# Fitting a minibinder to glycine cleavage system protein H

The target is glycine cleavage system protein H from Lapidilactobacillus, possibly just one domain of it.

Target sequence: MTEQTYFWQEKMANGQIKLGLNQSAREELGQVKYAELPQVDQKLAIGDTLLAVEAQKMVQDLPTPIAGRIVATHEALTTTPELLDTDDDQENWIAIVDQD

The starting binder is a helical miniprotein of 77 residues.

Starting sequence: SSEEERILKALAVSKSPEDQLLFLKIRLRVAERELAEAKAAAAEMSPEEARREIEVAERIRDRLLRKIEEAERRLNQ

Predicted starting complex, target first:
């Protein structure tokens, strides 16, 4: 209940926010077997699902920490969800959000 | 299996509703096999680990059953 943060955030030069899976989430989930991404152009409010994960240790819908419109997603995660298991932000990123 | 993985990867990127339903059905078959394997392996792990692994496998199977019902409803209008 107290440990609700699952994503790192990176503010990009254009002001958009990149979100990826943080280390605490990877340790809690174990190996990710399947990930369900949001849709490009979808608008999310705080608490809406950013990433739905089926993993070795649990199955969970992970809520977005920020509101905004999805501008891009890491589509490779639909076929290669194990990229989320890495400690490399270029591999474990999930979506880019525009808070406009 | 290797063939299952290749088929699943090809179906995962399809926008076809029929392919999306087939994707879910193949995933369900894998999930049912993994649940049976978790139950069979339970004696080789602590009771707590066994409960956790079986519970996760059951949740995946149940989630896929719901997704399949929903996808079938959409195909039928």
């Amino acid at each position: 209940m107290t440990e609700q943060t699952y994503f790192w955030q990176e503010k990009m030069a254009n002001g958009q926010i990149k979100l990826g899976l943080n280390q605490s989430a990877r340790e809690e989930l174990g190996q990710v077997k399947y990930a369900e991404l949001p849709q490009v152009d979808q608008k999310l409010a705080i608490g809406d699902t950013l990433l739905a994960v089926e993993a070795q240790k649990m199955v969970q819908d992970l809520p977005t920490p920020i509101a905004g419109r999805i501008v891009a997603t890491h589509e490779a995660l639909t076929t290669t969800p194990e990229l989320l298991d890495t400690d490399d932000d270029q591999e474990n990123w999930i979506a880019i959000v525009d808070q406009d | 299996s290797s063939e299952e993985e290749r088929i699943l990867k090809a179906l995962a990127v399809s926008k076809s509703p029929e392919d999306q339903l087939l994707f879910l059905k193949i995933r369900l078959r894998v999930a049912e096999r993994e649940l049976a394997e978790a139950k069979a392996a339970a004696a080789e792990m602590s009771p707590e680990e066994a409960r956790r692994e079986i519970e996760v496998a059951e949740r995946i199977r149940d989630r896929l059953l719901r997704k399949i019902e929903e996808a079938e409803r959409r195909l039928n209008q």

The target site spans strand residues Y34, E36, A52, E54, M58, V59 and D61, loop residues Q39, Q56 and K57, and helical T78 and T79. Nothing here is measured: every structure and outcome is a prediction.

Each design is made from, and compared with, the best so far, called the template. Replaced residues are the binder's, and the partners they touch are the target's.

## Design 1

In helix 1, K9 rests against T79, while V13 grazes T78 and T79. What happens to predicted binding with K9->P + V13->Q?

It gets weaker, and the binder cannot be placed reliably. Proline may disrupt the helix, though the replacements are not tested separately.

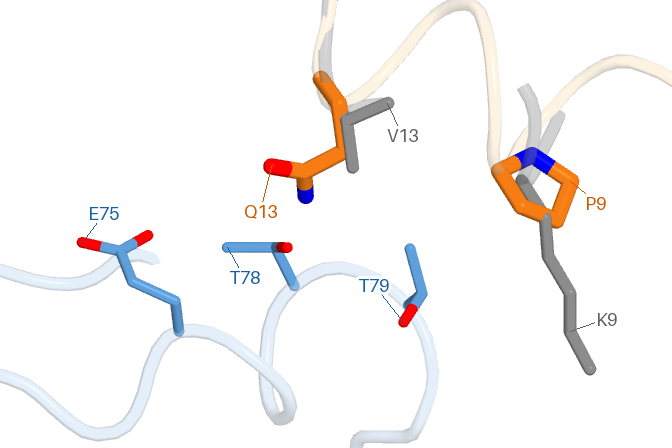
K9->P + V13->Q overlaid on the template's pose near E75, T78 and T79, with old side chains gray, new ones orange and target residues blue. The close-ups each come from a single predicted structure, whose polar contacts are dashed; the discussion ignores those that don't recur across predictions.

## Design 2

Loop residue A43 has no steady partner, and I60 in helix 3 lies against E54 and V59. How does A43->G + I60->V alter modelled recognition?

Recognition improves, making this the template. G43 stays free of steady contacts, and the smaller V60 touches only E54. The contacts do not explain the gain or show which replacement provides it.

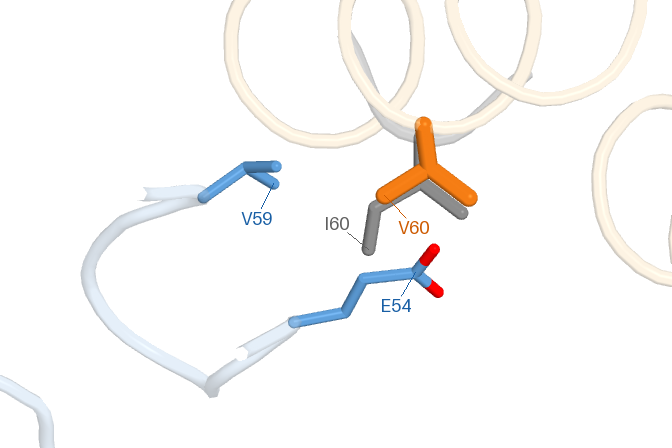
I60->V beside target E54 and V59.

## Design 3

A12 in helix 1 brushes T78 and T79. R63 in helix 3 forms salt bridges with E36 and E54 and leans on V59. Is A12->N + R63->I predicted to bind more strongly, more weakly or the same?

Much more weakly, with no dependable pose. Isoleucine cannot pair with the acids, a plausible cause, although N12 may contribute.

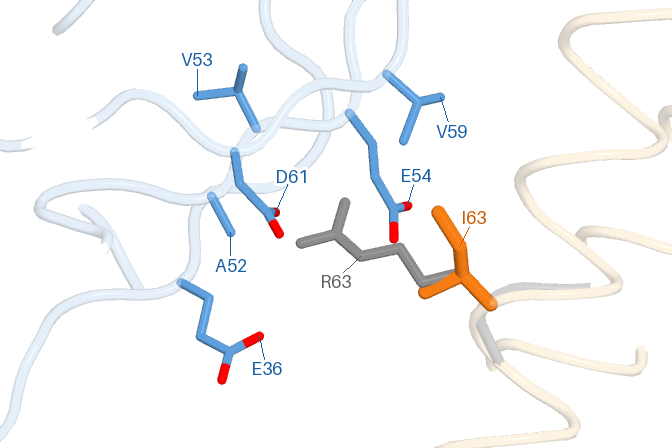
R63->I overlaid on the template's pose near target E36, E54, V59 and D61.

## Design 4

K67 in helix 3 forms a salt bridge with E36. Does K67->R weaken the modelled interaction?

Yes, it does. R67 bridges to E36 and D61, but the binder's R63 loses its bridge to E36. The neighbouring arginines may compete for that acid.

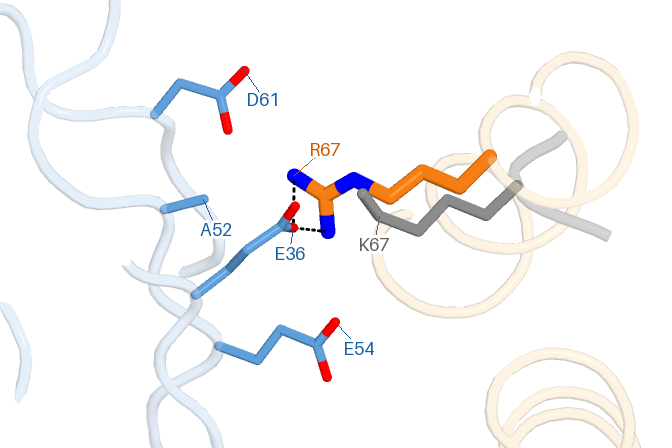
K67->R near target E36, E54 and D61.

## Design 5

K9 in this template only skims T79. After K9->R, how well is the binder expected to bind?

Probably less well than before. R9 hydrogen-bonds to the backbone of T79, so the contacts leave the decline unexplained.

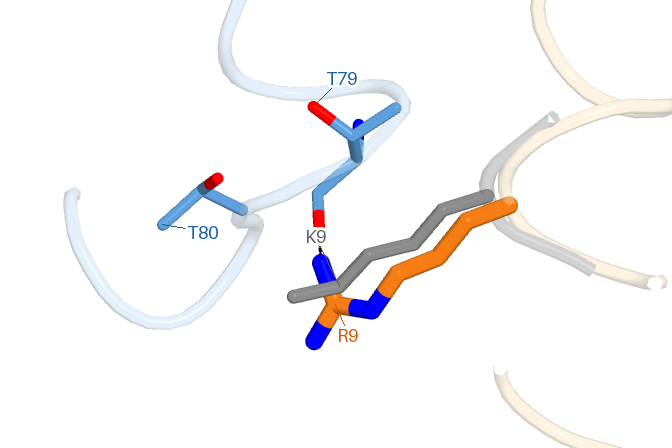
K9->R beside target T79 and T80.

## Design 6

R63 engages E36, E54 and V59, and K67 pairs with E36. What happens to predicted binding with R63->K + K67->A?

It gets much weaker, and the pose becomes uncertain. Lysine keeps the charge but lacks arginine's broad hydrogen-bonding group, while alanine cannot form a salt bridge. Either loss could matter.

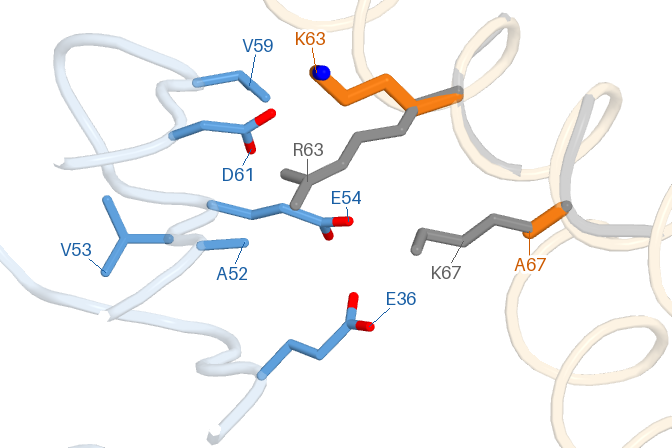
R63->K + K67->A overlaid on the template's pose near target E36, E54, V59 and D61.

## Design 7

K9 makes only glancing contact with T79. How does K9->E alter modelled recognition?

Recognition worsens, and no trustworthy pose emerges. Added negative charge may suit this acidic target poorly, but arginine also falls short here, so charge is not the whole story.

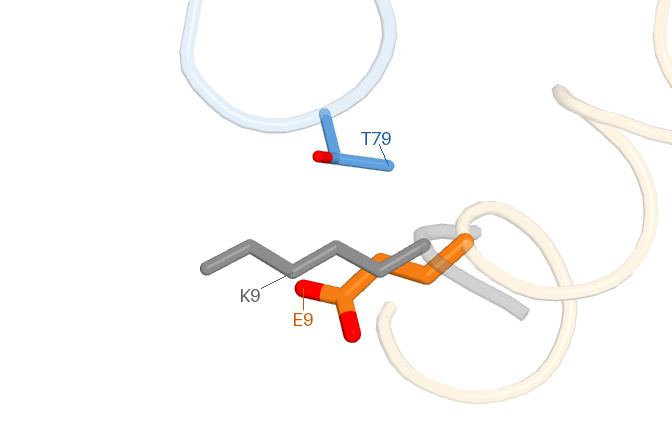
K9->E beside target T79.

## Design 8

R63 bridges to E36 and E54 and lies against V59. Which prediction fits R63->Y: stronger binder, weaker binder or no change?

A far stronger binder, and the new template. The pose shifts, with Y63 settling against V59 and D61 and hydrogen-bonding to D61. A flat ring with a polar tip seems to suit this mixed surface.

Elsewhere, binder R27 gains a salt bridge to target E36, binder E34 pairs with target K33, and binder V60 reaches target V59. Binder R59 leaves target V59, and binder K67 lets go of E36.

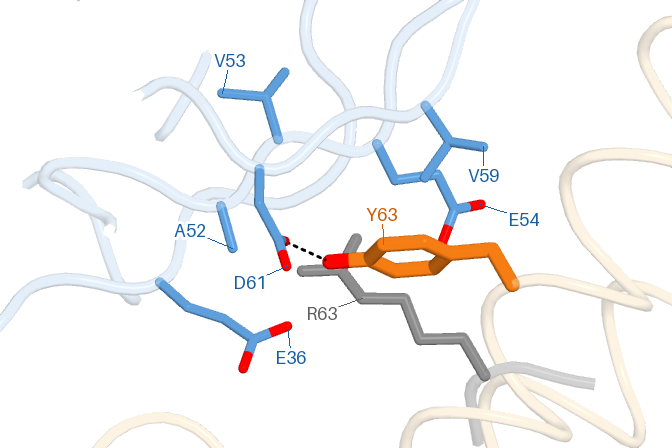
R63->Y among target E36, E54, V59 and D61.

## Design 9

V60 now nestles against E54 and V59. Does V60->N weaken the modelled interaction?

Yes, greatly, and the binder's placement is unreliable. A polar amide is probably a poor substitute for nonpolar valine next to V59.

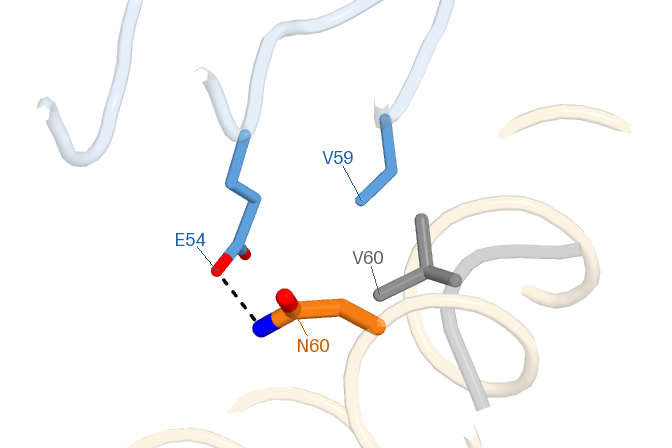
V60->N beside target E54 and V59.

## Design 10

L8 in helix 1 grazes Y34, and F23 in helix 2 sits against it. After L8->Y + F23->M, how well is the binder expected to bind?

Probably less well than before. Y8 meets Y34, but M23 has no steady partner. Binder K9 settles onto T79, while binder K67 loses its salt bridge to D61. The new ring may not make up for the one removed.

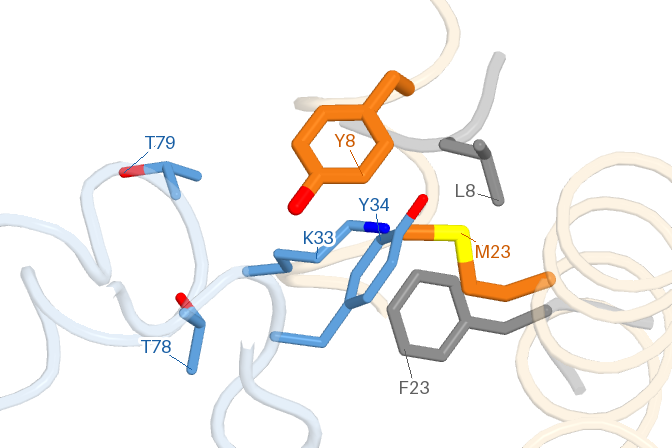
L8->Y + F23->M near target K33, Y34, T78 and T79.

## Design 11

Y63 lies against V59 and D61 and hydrogen-bonds to D61. What happens to predicted binding with Y63->F?

It gets far weaker, with no convincing pose. Only the hydroxyl is removed, which suggests that its bond to D61 is central.

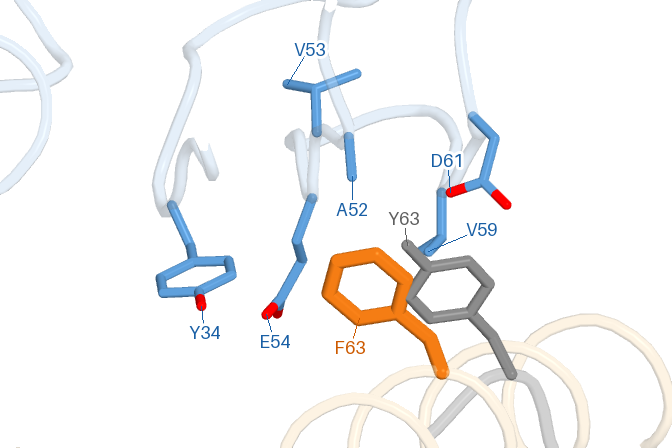
Y63->F near target Y34, E54, V59 and D61.

## Design 12

V13 brushes T78 and T79. R27 in helix 2 leans on Y34 and forms salt bridges with E36 and E54. How does V13->Y + R27->H alter modelled recognition?

Recognition worsens sharply, leaving the pose in doubt. Histidine, shorter and mostly neutral, probably cannot hold the acids, though the bulky Y13 could also interfere.

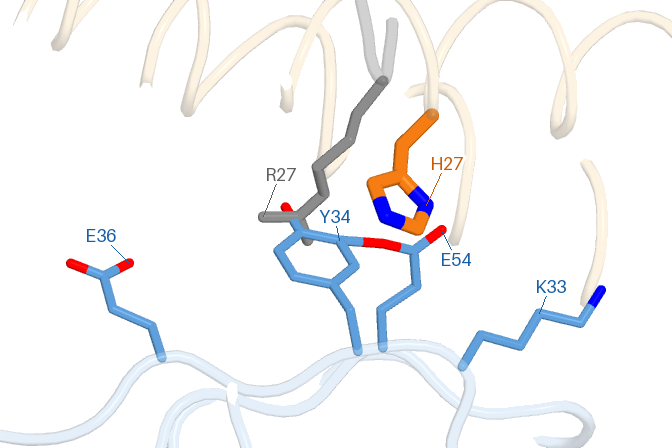
R27->H near target K33, Y34, E36 and E54.

## Design 13

R27 engages Y34, E36 and E54, while E34, also in helix 2, pairs with K33. Is R27->Q + E34->L predicted to give a stronger binder, a weaker one or no change?

A much weaker one, without a reliable pose. Both positions lose the charge their salt bridges need, so neither can be singled out.

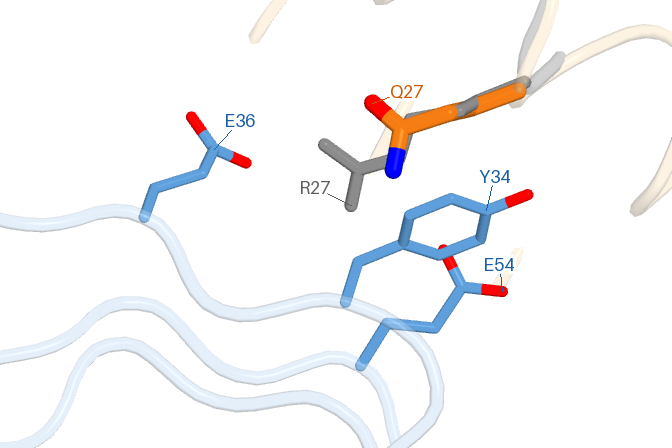
R27->Q overlaid on the template's pose near target Y34, E36 and E54.

## Design 14

K9 now hydrogen-bonds to the backbone of T79, and E34 bridges to K33. Does K9->H + E34->W weaken the modelled interaction?

Yes, severely, and the binder has no well-defined position. Histidine may not reach T79, and tryptophan trades a charge for bulk. Their shares are unknown.

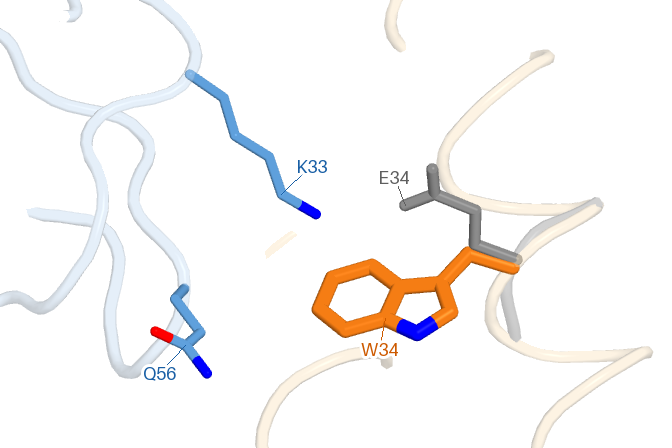
E34->W overlaid on the template's pose near target K33 and Q56.

## Design 15

E34 forms a salt bridge with K33, and K67 forms one with D61. After E34->N + K67->R, how well is the binder expected to bind?

Probably better than before, so this becomes the template. N34 has no steady partner, R67 pairs with E36, and binder F23 gains contact with E36. Unlike in design 4, there is no R63 to compete with R67. That may help, but the gain belongs to the pair of replacements.

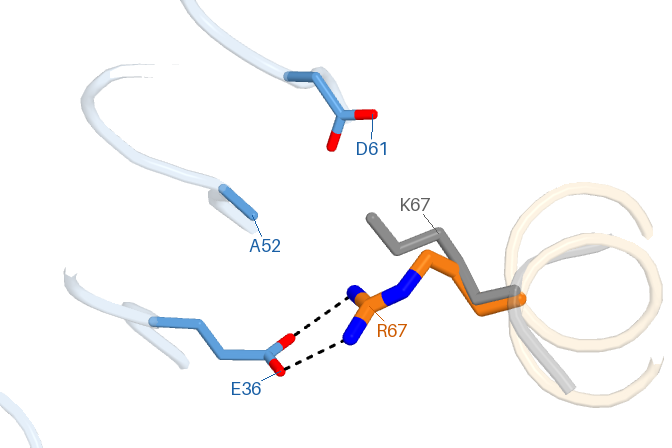
K67->R near target E36, A52 and D61.

## Design 16

Y63 rests on V59 and D61 and hydrogen-bonds to the latter, while its neighbour L64 skims E54. What happens to predicted binding with Y63->N + L64->Y?

It gets far weaker, and the pose is uncertain. Asparagine likely lacks the reach and surface of tyrosine. A ring one position along does not rescue the design and may crowd the interface.

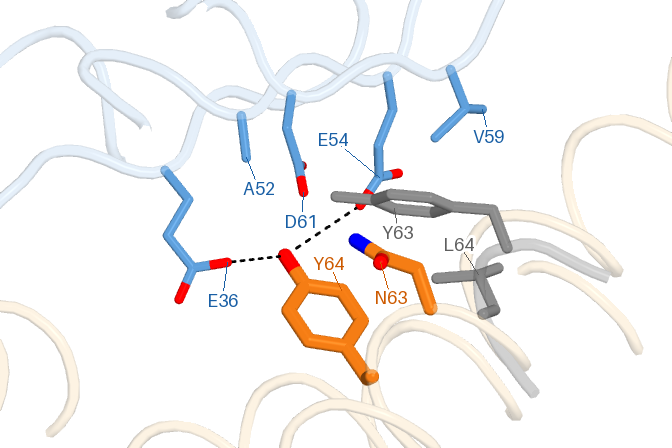
Y63->N + L64->Y near target E36, E54, V59 and D61.

## Design 17

Y63 offers its ring to V59 and its hydroxyl to D61. How does Y63->S alter modelled recognition?

Recognition worsens greatly, with no dependable pose. Serine has a hydroxyl but is presumably too short to reach D61 or cover V59.

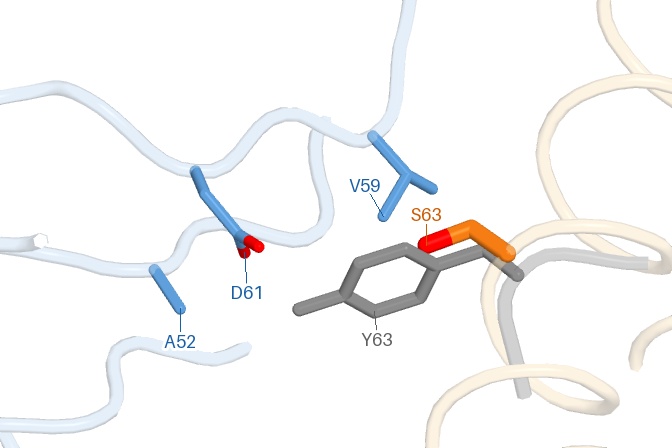
Y63->S near target A52, V59 and D61.

## What the target wants

The best overall is design 15, carrying E34->N + A43->G + I60->V + R63->Y + K67->R. It has a confidently modelled interface and is predicted to bind far better than the start.

Final sequence: SSEEERILKALAVSKSPEDQLLFLKIRLRVAERNLAEAKAAAGEMSPEEARREIEVAERVRDYLLRRIEEAERRLNQ

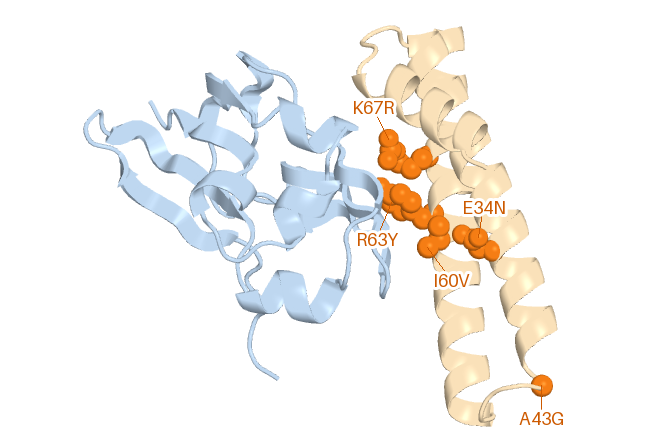
The final complex, with the target pale blue, the binder pale orange and side chains that differ from the start as orange spheres.

The predictions favor a binder that covers target Y34 and V59 while offering partners to the acids around them. In helix 3, that means tyrosine at 63, apparently for both ring and hydroxyl, and a compact nonpolar residue at 60 against target E54 and V59. Binder V56 rests on target K57, and R67 pairs with target E36, though that arginine fares poorly alongside R63.

In helix 2, the models favor aromatic F23 against target Y34 and E36, and the long, positive R27 over Y34, bridging E36 and E54. Both are only replaced alongside other residues, so their importance is less certain. The salt bridge from binder position 34 appears dispensable. In helix 1, lysine at 9, bonded to the backbone of target T79, fares better than arginine or glutamate.

The predictions argue against asparagine at 60, against dropping either the ring or the hydroxyl at 63 and, more tentatively, against removing the charge at 27.